Researcher: The target is a toxin from Methylopila, possibly just one domain of it.

Target sequence: MAYRTTAAAKADLFALFRYGVENFGVAKADAYFSDLLDALDLVSDAPGVGVARPELDPPCRVLFHRLHAIYYGVESDGGVLILRVLHATRDWRRHL

Starting minibinder: MKEEEEEEEKHLRFSEEELKKILKGFAGDVKKKIKDPKKRVKEFEAIYRVMLKMLERFAKHDSVSEKEAEIMKKLFKEIKKEV

Structure prediction before any mutation:
């Protein structure tokens, strides 16, 4: 239903946008970015779409969307907290 | 004091200095790659509008992002002059 984002997730989003602008230009980066933001809405509306990763710290769910993985938790009130947005091939465990 | 609320907010929000660093990074990128001052300003403004759109979209869900969007508008006006 509703979601919030951590500062780390926002930083991830700005960094991937910067990479996109640098490599593909603002228009293509904007389009990919908008599609990724739509995926955040999907996660908020249906938190079960991601794969549960109880072994991670913090325990979370992960949705793979195109080139990125969206890491999120479900809060006690049923809301979603977007934790990180990382490139799908990246081993985020090394950055905990 | 509301120590737990403040700690939760720290995890959810950028400081003004963090937002400034992000915008200055983009301004630097534009200055490095584009020689025409008018094209630099146009490119930087296009970048800013996408970033602002993201924050305003998040602001529909929380007030932290609303404050960040307002700060970014202020910073854009200041940093644009340096582009």
């Amino acid at each position: 239903m509703a979601y919030r984002t951590t500062a780390a997730a926002k930083a991830d989003l700005f960094a991937l946008f910067r990479y996109g602008v640098e490599n593909f230009g603002v228009a293509k980066a904007d389009a990919y970015f908008s599609d990724l933001l739509d995926a955040l809405d999907l996660v908020s509306d249906a938190p079960g779409v991601g794969v549960a990763r109880p072994e991670l710290d913090p325990p979370c769910r992960v949705l793979f969307h195109r080139l990125h993985a969206i890491y999120y938790g479900v809060e006690s009130d049923g809301g979603v907290l977007i934790l990180r947005v990382l490139h799908a091939t990246r081993d985020w465990r090394r950055h905990l | 004091m509301k120590e737990e609320e403040e700690e939760e907010e720290k995890h959810l929000r950028f400081s003004e200095e963090e937002l400034k660093k992000i915008l200055k990074g983009f301004a630097g990128d534009v200055k490095k790659k584009i020689k025409d001052p008018k094209k630099r300003v146009k490119e930087f403004e296009a970048i800013y509008r996408v970033m602002l759109k993201m924050l305003e979209r998040f602001a529909k869900h929380d007030s932290v992002s609303e404050k960040e969007a307002e700060i970014m508008k202020k910073l854009f006006k200041e940093i644009k002059k340096e582009v």

Modeller: All the structures and binding effects discussed here are predicted by computation, not measured in a laboratory.

Researcher: The first candidate is Phe14→Ile in the binder. Keep or toss, binding-wise?

Modeller: Keep; predicted binding improves. In this binder loop, phenylalanine lies against the target's Lys10, Ala11 and Phe14. Isoleucine still reaches Lys10 and Phe14 but exchanges Ala11 for Ala7. A smaller hydrophobic side chain may fit this patch more comfortably than a ring. This becomes the best design so far.

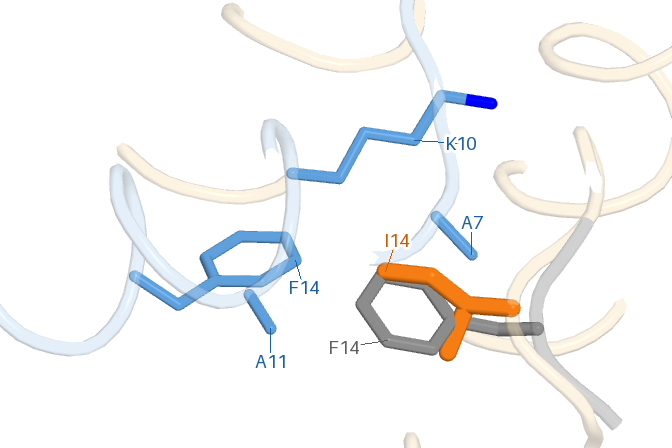
Phe14→Ile, with the old side chain in gray, the new one in orange, and target Ala7, Lys10, Ala11 and Phe14 in blue. The close-ups each come from a single predicted structure, whose polar contacts are dashed; the text counts only contacts that most of the models share.

Researcher: What is the expected outcome of Leu12→Asp, relative to that design?

Modeller: Likely comparable, so leucine stays. It rests on the target's Arg4 and Thr6, whereas aspartate forms a salt bridge with Arg4. Both make a backbone hydrogen bond to target Lys10. The charge pair may only offset the lost packing and a lost backbone bond between binder His11 and target Ala7.

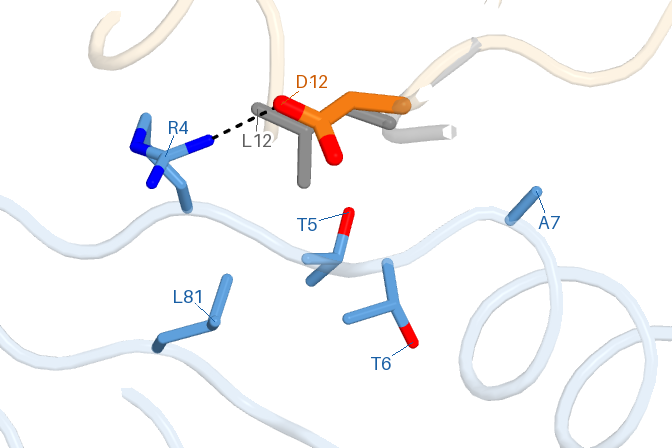
Leu12→Asp beside target Arg4, Thr5, Thr6 and Ala7.

Researcher: Is Val50→Leu/Arg57→Asn likely to gain or lose affinity?

Modeller: It is predicted to lose a great deal, and is dropped. In the binder's third helix, leucine meets target Phe17 and Asp30 just as valine does. Arg57, however, forms salt bridges with target Asp38 and Asp41, lies against Leu37 and bonds to its backbone. Short, neutral asparagine replaces all that with a hydrogen bond to target Tyr3, and binder Met54 also loses Leu37. Removing the arginine is the likelier cause, though the pair doesn't isolate it.

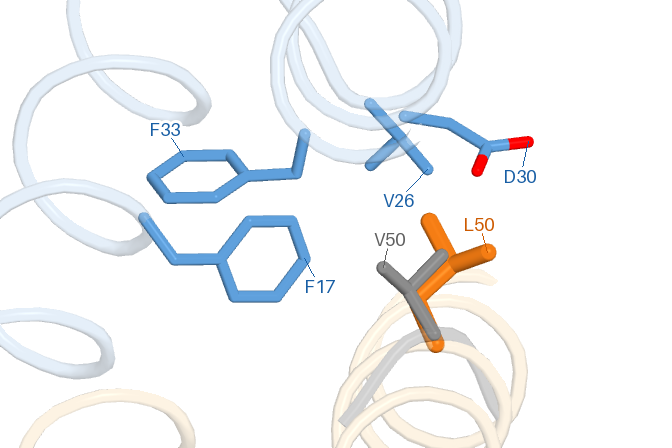
Val50→Leu among target Phe17, Val26, Asp30 and Phe33.

Researcher: Keep or toss Glu5→Ser?

Modeller: Either; predicted binding is about the same, so glutamate stays. Neither residue makes lasting contact with the target from this spot in the first helix. Binder Leu12 slips off target Arg4, at no apparent cost.

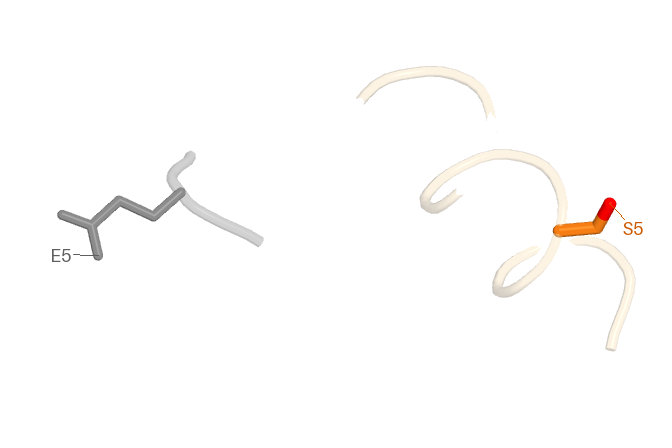
Glu5→Ser, with the old binder laid onto the new pose and no target residue near enough to draw.

Researcher: How should Gly25→Ser/Ile47→Met compare with the best design so far?

Modeller: Predicted binding is comparable, and neither is adopted. Gly25, in the second helix, makes a backbone hydrogen bond to target Arg18, which serine only grazes. Methionine covers target Val21 and Val26 as isoleucine does, suggesting that this hydrophobic patch accepts more than one shape.

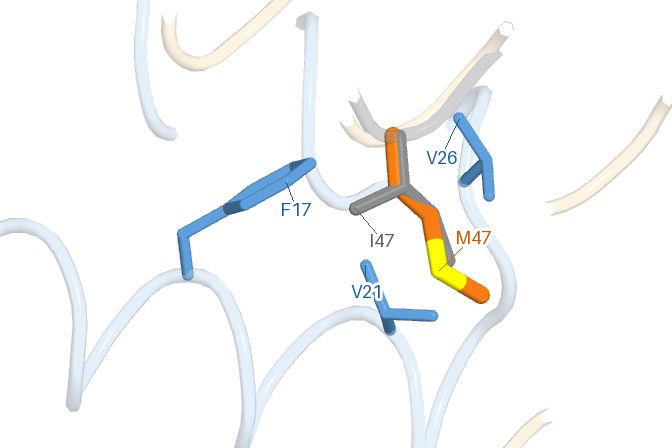
Ile47→Met beside target Phe17, Val21 and Val26.

Researcher: Would Ile14→Asn/Asp29→Ser gain or lose affinity?

Modeller: It is likely to lose affinity, so both are discarded. Polar asparagine gives up isoleucine's packing on target Ala7, Lys10 and Phe14, and serine gives up aspartate's salt bridge to target Arg18. Binder His11 and Leu12 lose contacts too. New ones along the third helix apparently don't compensate, and either substitution could be responsible.

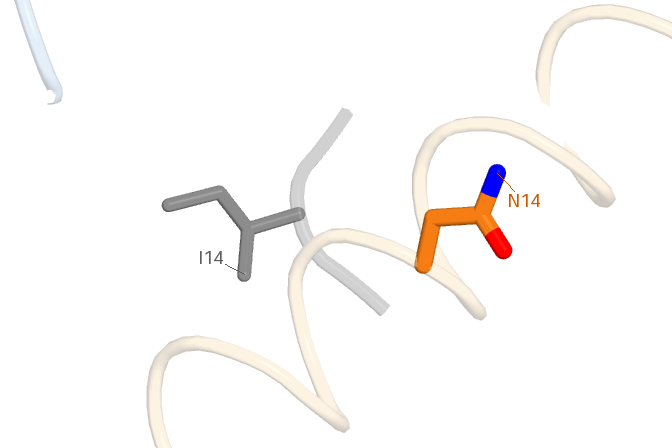
Ile14→Asn, with the old binder laid onto the new pose and no target residue within drawing range.

Researcher: Glu43→Gln/Phe58→Met: keep or toss?

Modeller: Either, as computed binding hardly moves; neither is carried forward. Both residues at binder position 43 merely brush target Val21 and Val26. Phe58 nestles among the target's Tyr3, Thr5, Lys10, Leu13, Leu37 and Leu40, while methionine reaches only the first three. Binder Arg57 adds packing on target Asp38, but the contacts don't really explain why the exchange costs so little.

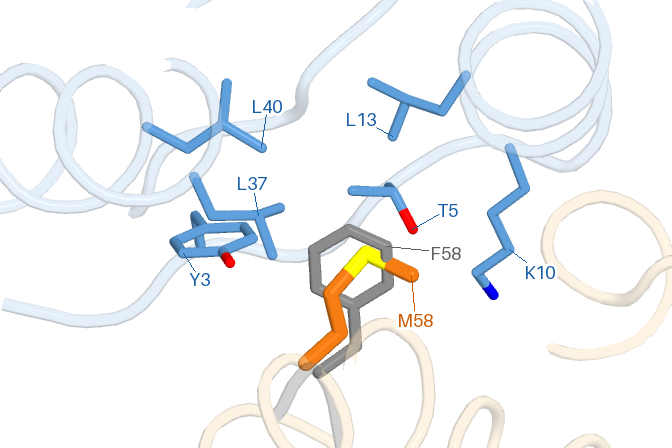
Phe58→Met among target Tyr3, Thr5, Lys10, Leu13, Leu37 and Leu40.

Researcher: What do you expect from Leu12→Ala/Glu18→Asp?

Modeller: Probably comparable binding, leaving the best design so far unchanged. Alanine lacks leucine's packing on target Arg4 and Thr6, and its backbone bonds to target Ala7 instead of Lys10. Binder position 18 has no persistent contact with either acid. Leucine's side chain seems dispensable here.

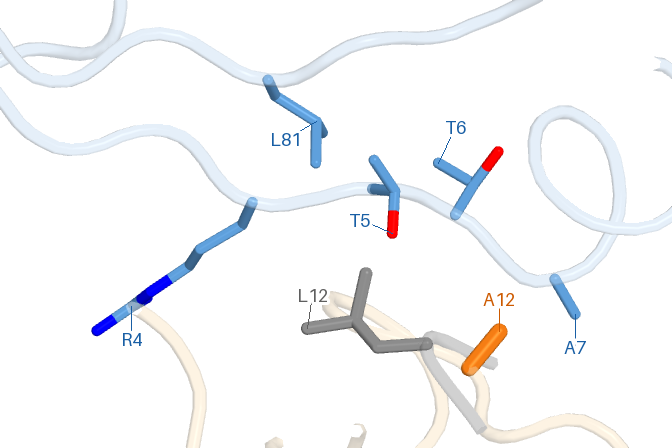
Leu12→Ala near target Arg4, Thr5, Thr6 and Ala7.

Researcher: Assess Leu19→Glu/Glu68→Arg for a gain or loss of affinity.

Modeller: A large loss is predicted, and the candidate is set aside. Glu68, in the fourth helix, lies against target Lys10 and forms a salt bridge with it. Arginine puts a positive charge beside that lysine, plausibly turning attraction into repulsion. Glutamate at binder position 19 also loses leucine's faint contact with target Phe14, and binder Ile14 leaves target Ala7, so the charge reversal may not act alone.

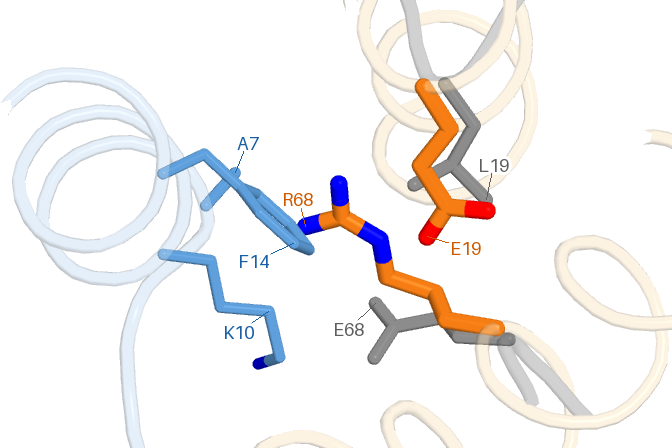
Leu19→Glu/Glu68→Arg with target Ala7, Lys10 and Phe14.

Researcher: Is His11→Trp/Phe26→Gly one to keep or toss?

Modeller: Toss; predicted binding is far worse. His11 has a backbone hydrogen bond to target Ala7, and Phe26 covers target Phe17 and Arg18. The variant cannot be placed reliably on the target, so its contacts are unknown. Glycine removes a large hydrophobic surface and may weaken the second helix, while tryptophan adds bulk; either could matter.

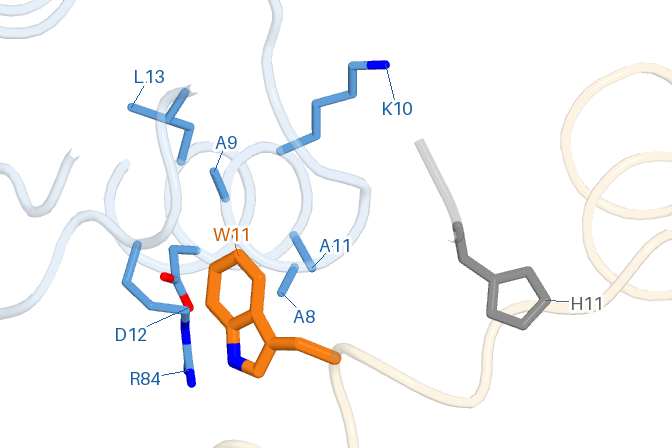
His11→Trp, with the variant laid onto the earlier design's pose near target Ala8, Lys10, Ala11 and Asp12.

Researcher: Where would Glu5→Arg/Ala46→Phe stand against the best design so far?

Modeller: Likely level with it, so neither is retained. Binder position 5 again stays clear of the target. Phenylalanine settles on target Val26 and Ala27, where alanine only skims Val26, but neighbouring binder Ile47 loses target Val21. The extra bulk may just redistribute the packing.

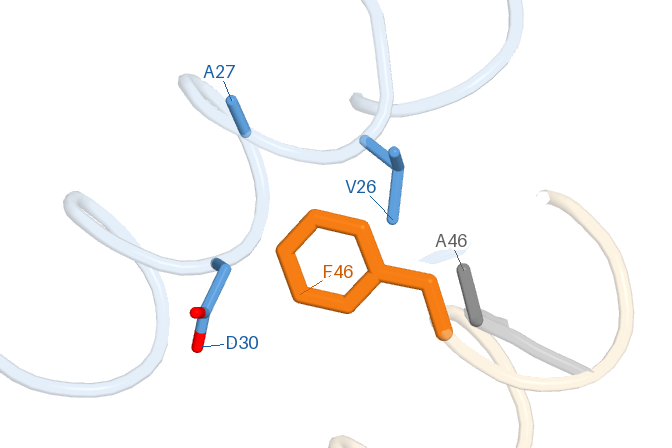
Ala46→Phe beside target Val26, Ala27 and Asp30.

Researcher: Does His11→Arg/Ile14→Leu stand to gain or lose affinity?

Modeller: It is likely to gain, and becomes the best design so far. Leucine meets the same target residues as isoleucine: Ala7, Lys10 and Phe14. Arginine preserves the backbone bond to target Ala7, though it brings a like charge near target Arg4, and binder Met72 loses target Phe14. These contacts don't account for the gain. Leucine's shape might fit better, but the two effects aren't separated.

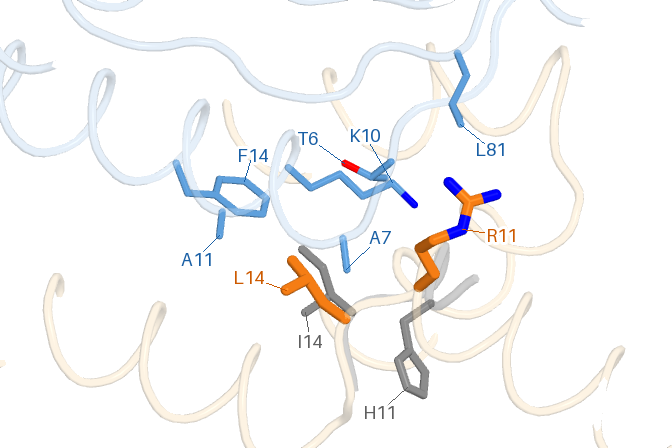
His11→Arg/Ile14→Leu with target Thr6, Ala7, Lys10, Ala11 and Phe14.

Researcher: Keep or toss Asp62→Glu?

Modeller: Either; binding is predicted to be unaffected, and aspartate stays. Both rest on target Arg4 from a binder loop. The longer glutamate adds hydrogen bonds to target Thr5 and a salt bridge to Lys10, while binder Ser65 loses its bond to that lysine. More polar contacts need not help, perhaps because they displace bonds to water or to other partners.

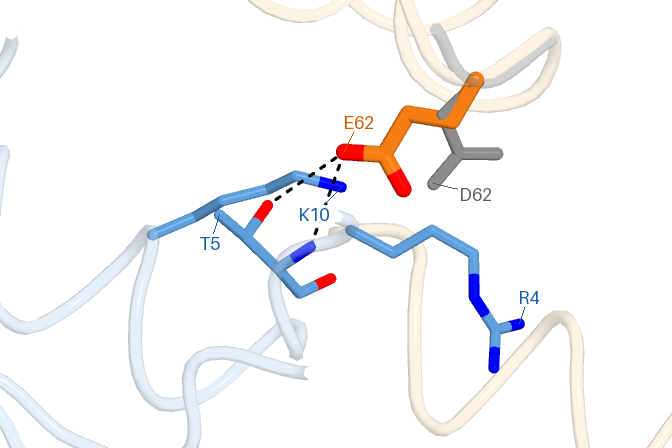
Asp62→Glu near target Arg4, Thr5 and Lys10.

Researcher: Give me the expected outcome of Gly25→Tyr/Val50→Phe.

Modeller: Likely severely impaired, so it is rejected. Tyrosine loses glycine's backbone bond to target Arg18. Phenylalanine keeps valine's contacts with target Phe17 and Phe33 but swaps Asp30 for Leu37. Binder Phe26 also loses target Phe17, and binder Ile47 loses target Val21 and Val26. The two added rings together may push the helices out of their close fit.

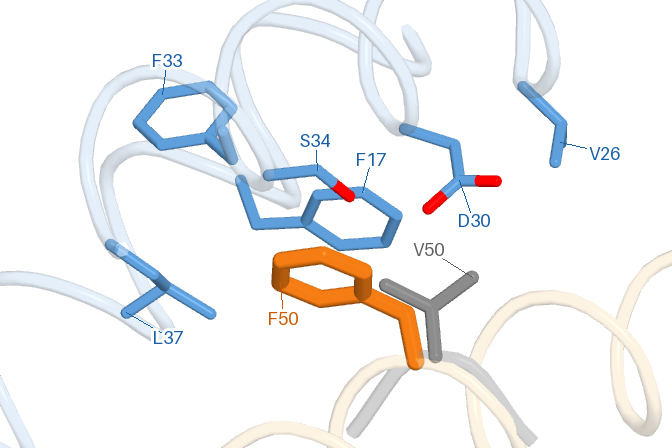
Val50→Phe among target Phe17, Asp30, Phe33 and Leu37.

Researcher: Would Leu12→Asn raise or lower affinity?

Modeller: Likely neither, and leucine remains. Asparagine lies on target Thr5 and Thr6 rather than Arg4 and Thr6, with backbone bonds to target Ala7 and Lys10. Every residue tried here makes a backbone bond, which may explain the indifference to side chain.

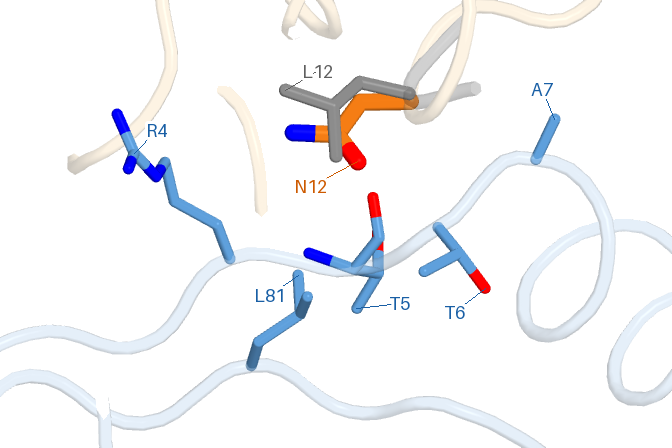
Leu12→Asn next to target Arg4, Thr5, Thr6 and Ala7.

Researcher: Arg11→Glu/Arg40→Lys: keep or toss?

Modeller: Either; modelled binding holds, and both arginines stay. Glutamate removes the like charge near target Arg4 and keeps the backbone bond to target Ala7. Binder position 40 has no stable contact before or after. Charge at position 11 appears to matter little, hinting that leucine supplied the earlier gain.

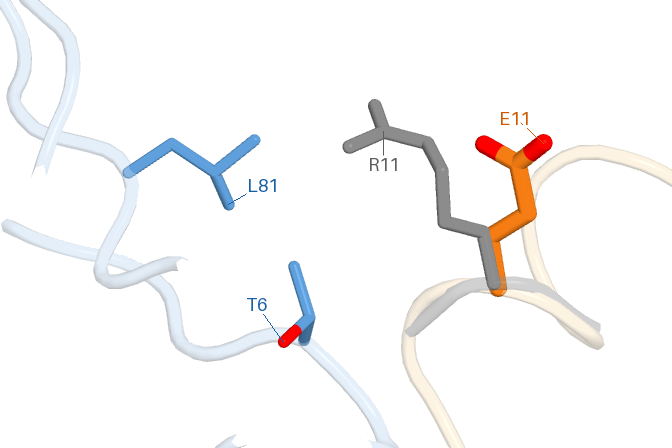
Arg11→Glu near target Thr6 and Leu81.

Researcher: How is Arg13→Lys/Ser65→Ala expected to compare?

Modeller: Binding is likely improved, making this the best design so far. Lysine, like arginine, only just reaches target Ala7 and Lys10 from the binder loop. Alanine gives up serine's hydrogen bond to target Lys10, so the contacts offer no explanation. Alanine favors helices and might steady the binder's fourth one, but neither substitution can be credited alone.

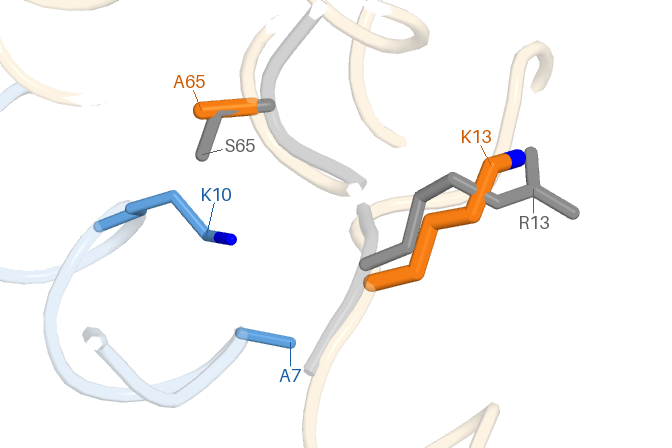
Arg13→Lys/Ser65→Ala with target Ala7 and Lys10.

Researcher: Is Val50→Phe/Lys53→Tyr likely to gain or lose affinity?

Modeller: Affinity probably holds, and neither is taken up. Phenylalanine matches valine's contacts with target Phe17, Asp30 and Phe33. Tyrosine trades lysine's salt bridge to target Asp30 for packing on Leu37, while binder Met54 shifts from target Leu13 and Phe33 toward Phe17. Phe50 can therefore be accommodated, which casts suspicion on Tyr25, or its pairing with Phe50, for the earlier predicted loss.

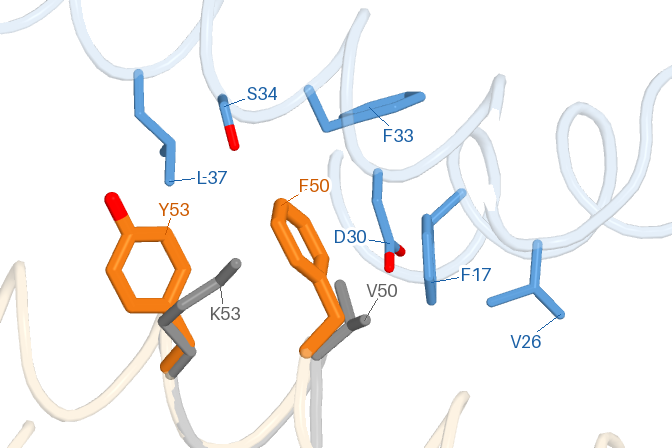
Val50→Phe/Lys53→Tyr beside target Phe17, Asp30, Phe33 and Leu37.

Researcher: Which design comes out best overall?

Modeller: The one carrying His11→Arg/Arg13→Lys/Phe14→Leu/Ser65→Ala. It is predicted to bind far better than the starting design, with a confidently modelled interface.

Final sequence: MKEEEEEEEKRLKLSEEELKKILKGFAGDVKKKIKDPKKRVKEFEAIYRVMLKMLERFAKHDSVAEKEAEIMKKLFKEIKKEV

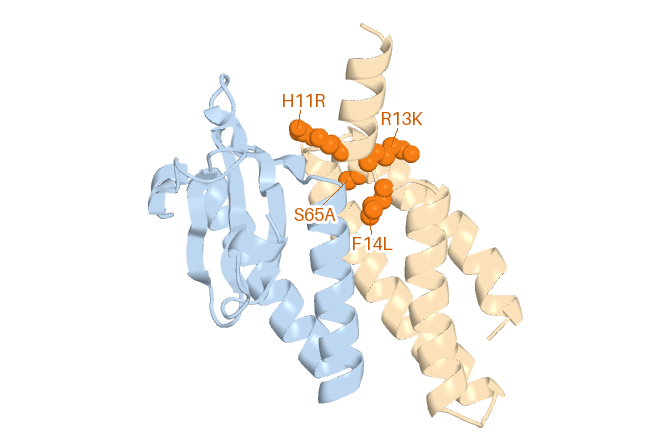
The final complex, with the target in pale blue, the binder in pale orange and the side chains that differ from the start as orange spheres.

Researcher: What does this target want from a binder?

Modeller: The predictions favor hydrophobic cover for its helical face. At binder position 14, leucine or isoleucine suits target Ala7, Lys10 and Phe14. Binder Ile22, Phe26, Met51, Met54 and Leu55 surround the target's Phe14 and Phe17, although of these only Phe26 is probed. Binder positions 47, 50 and 58 extend the cover and tolerate some other hydrophobic shapes.

They also favor complementary charges: binder Arg57 against target Asp38 and Asp41, binder Glu68 against target Lys10, and binder Asp29 against target Arg18. Binder positions 11 and 12 seem to contribute mainly through their backbones, and position 5 is permissive.

The changes to avoid are a short neutral residue at binder position 57, a positive charge at 68, a polar residue at 14, loss of the ring at 26 and a bulky residue at 25. Each accompanies a predicted loss, but always alongside another substitution, so the individual blame remains an inference.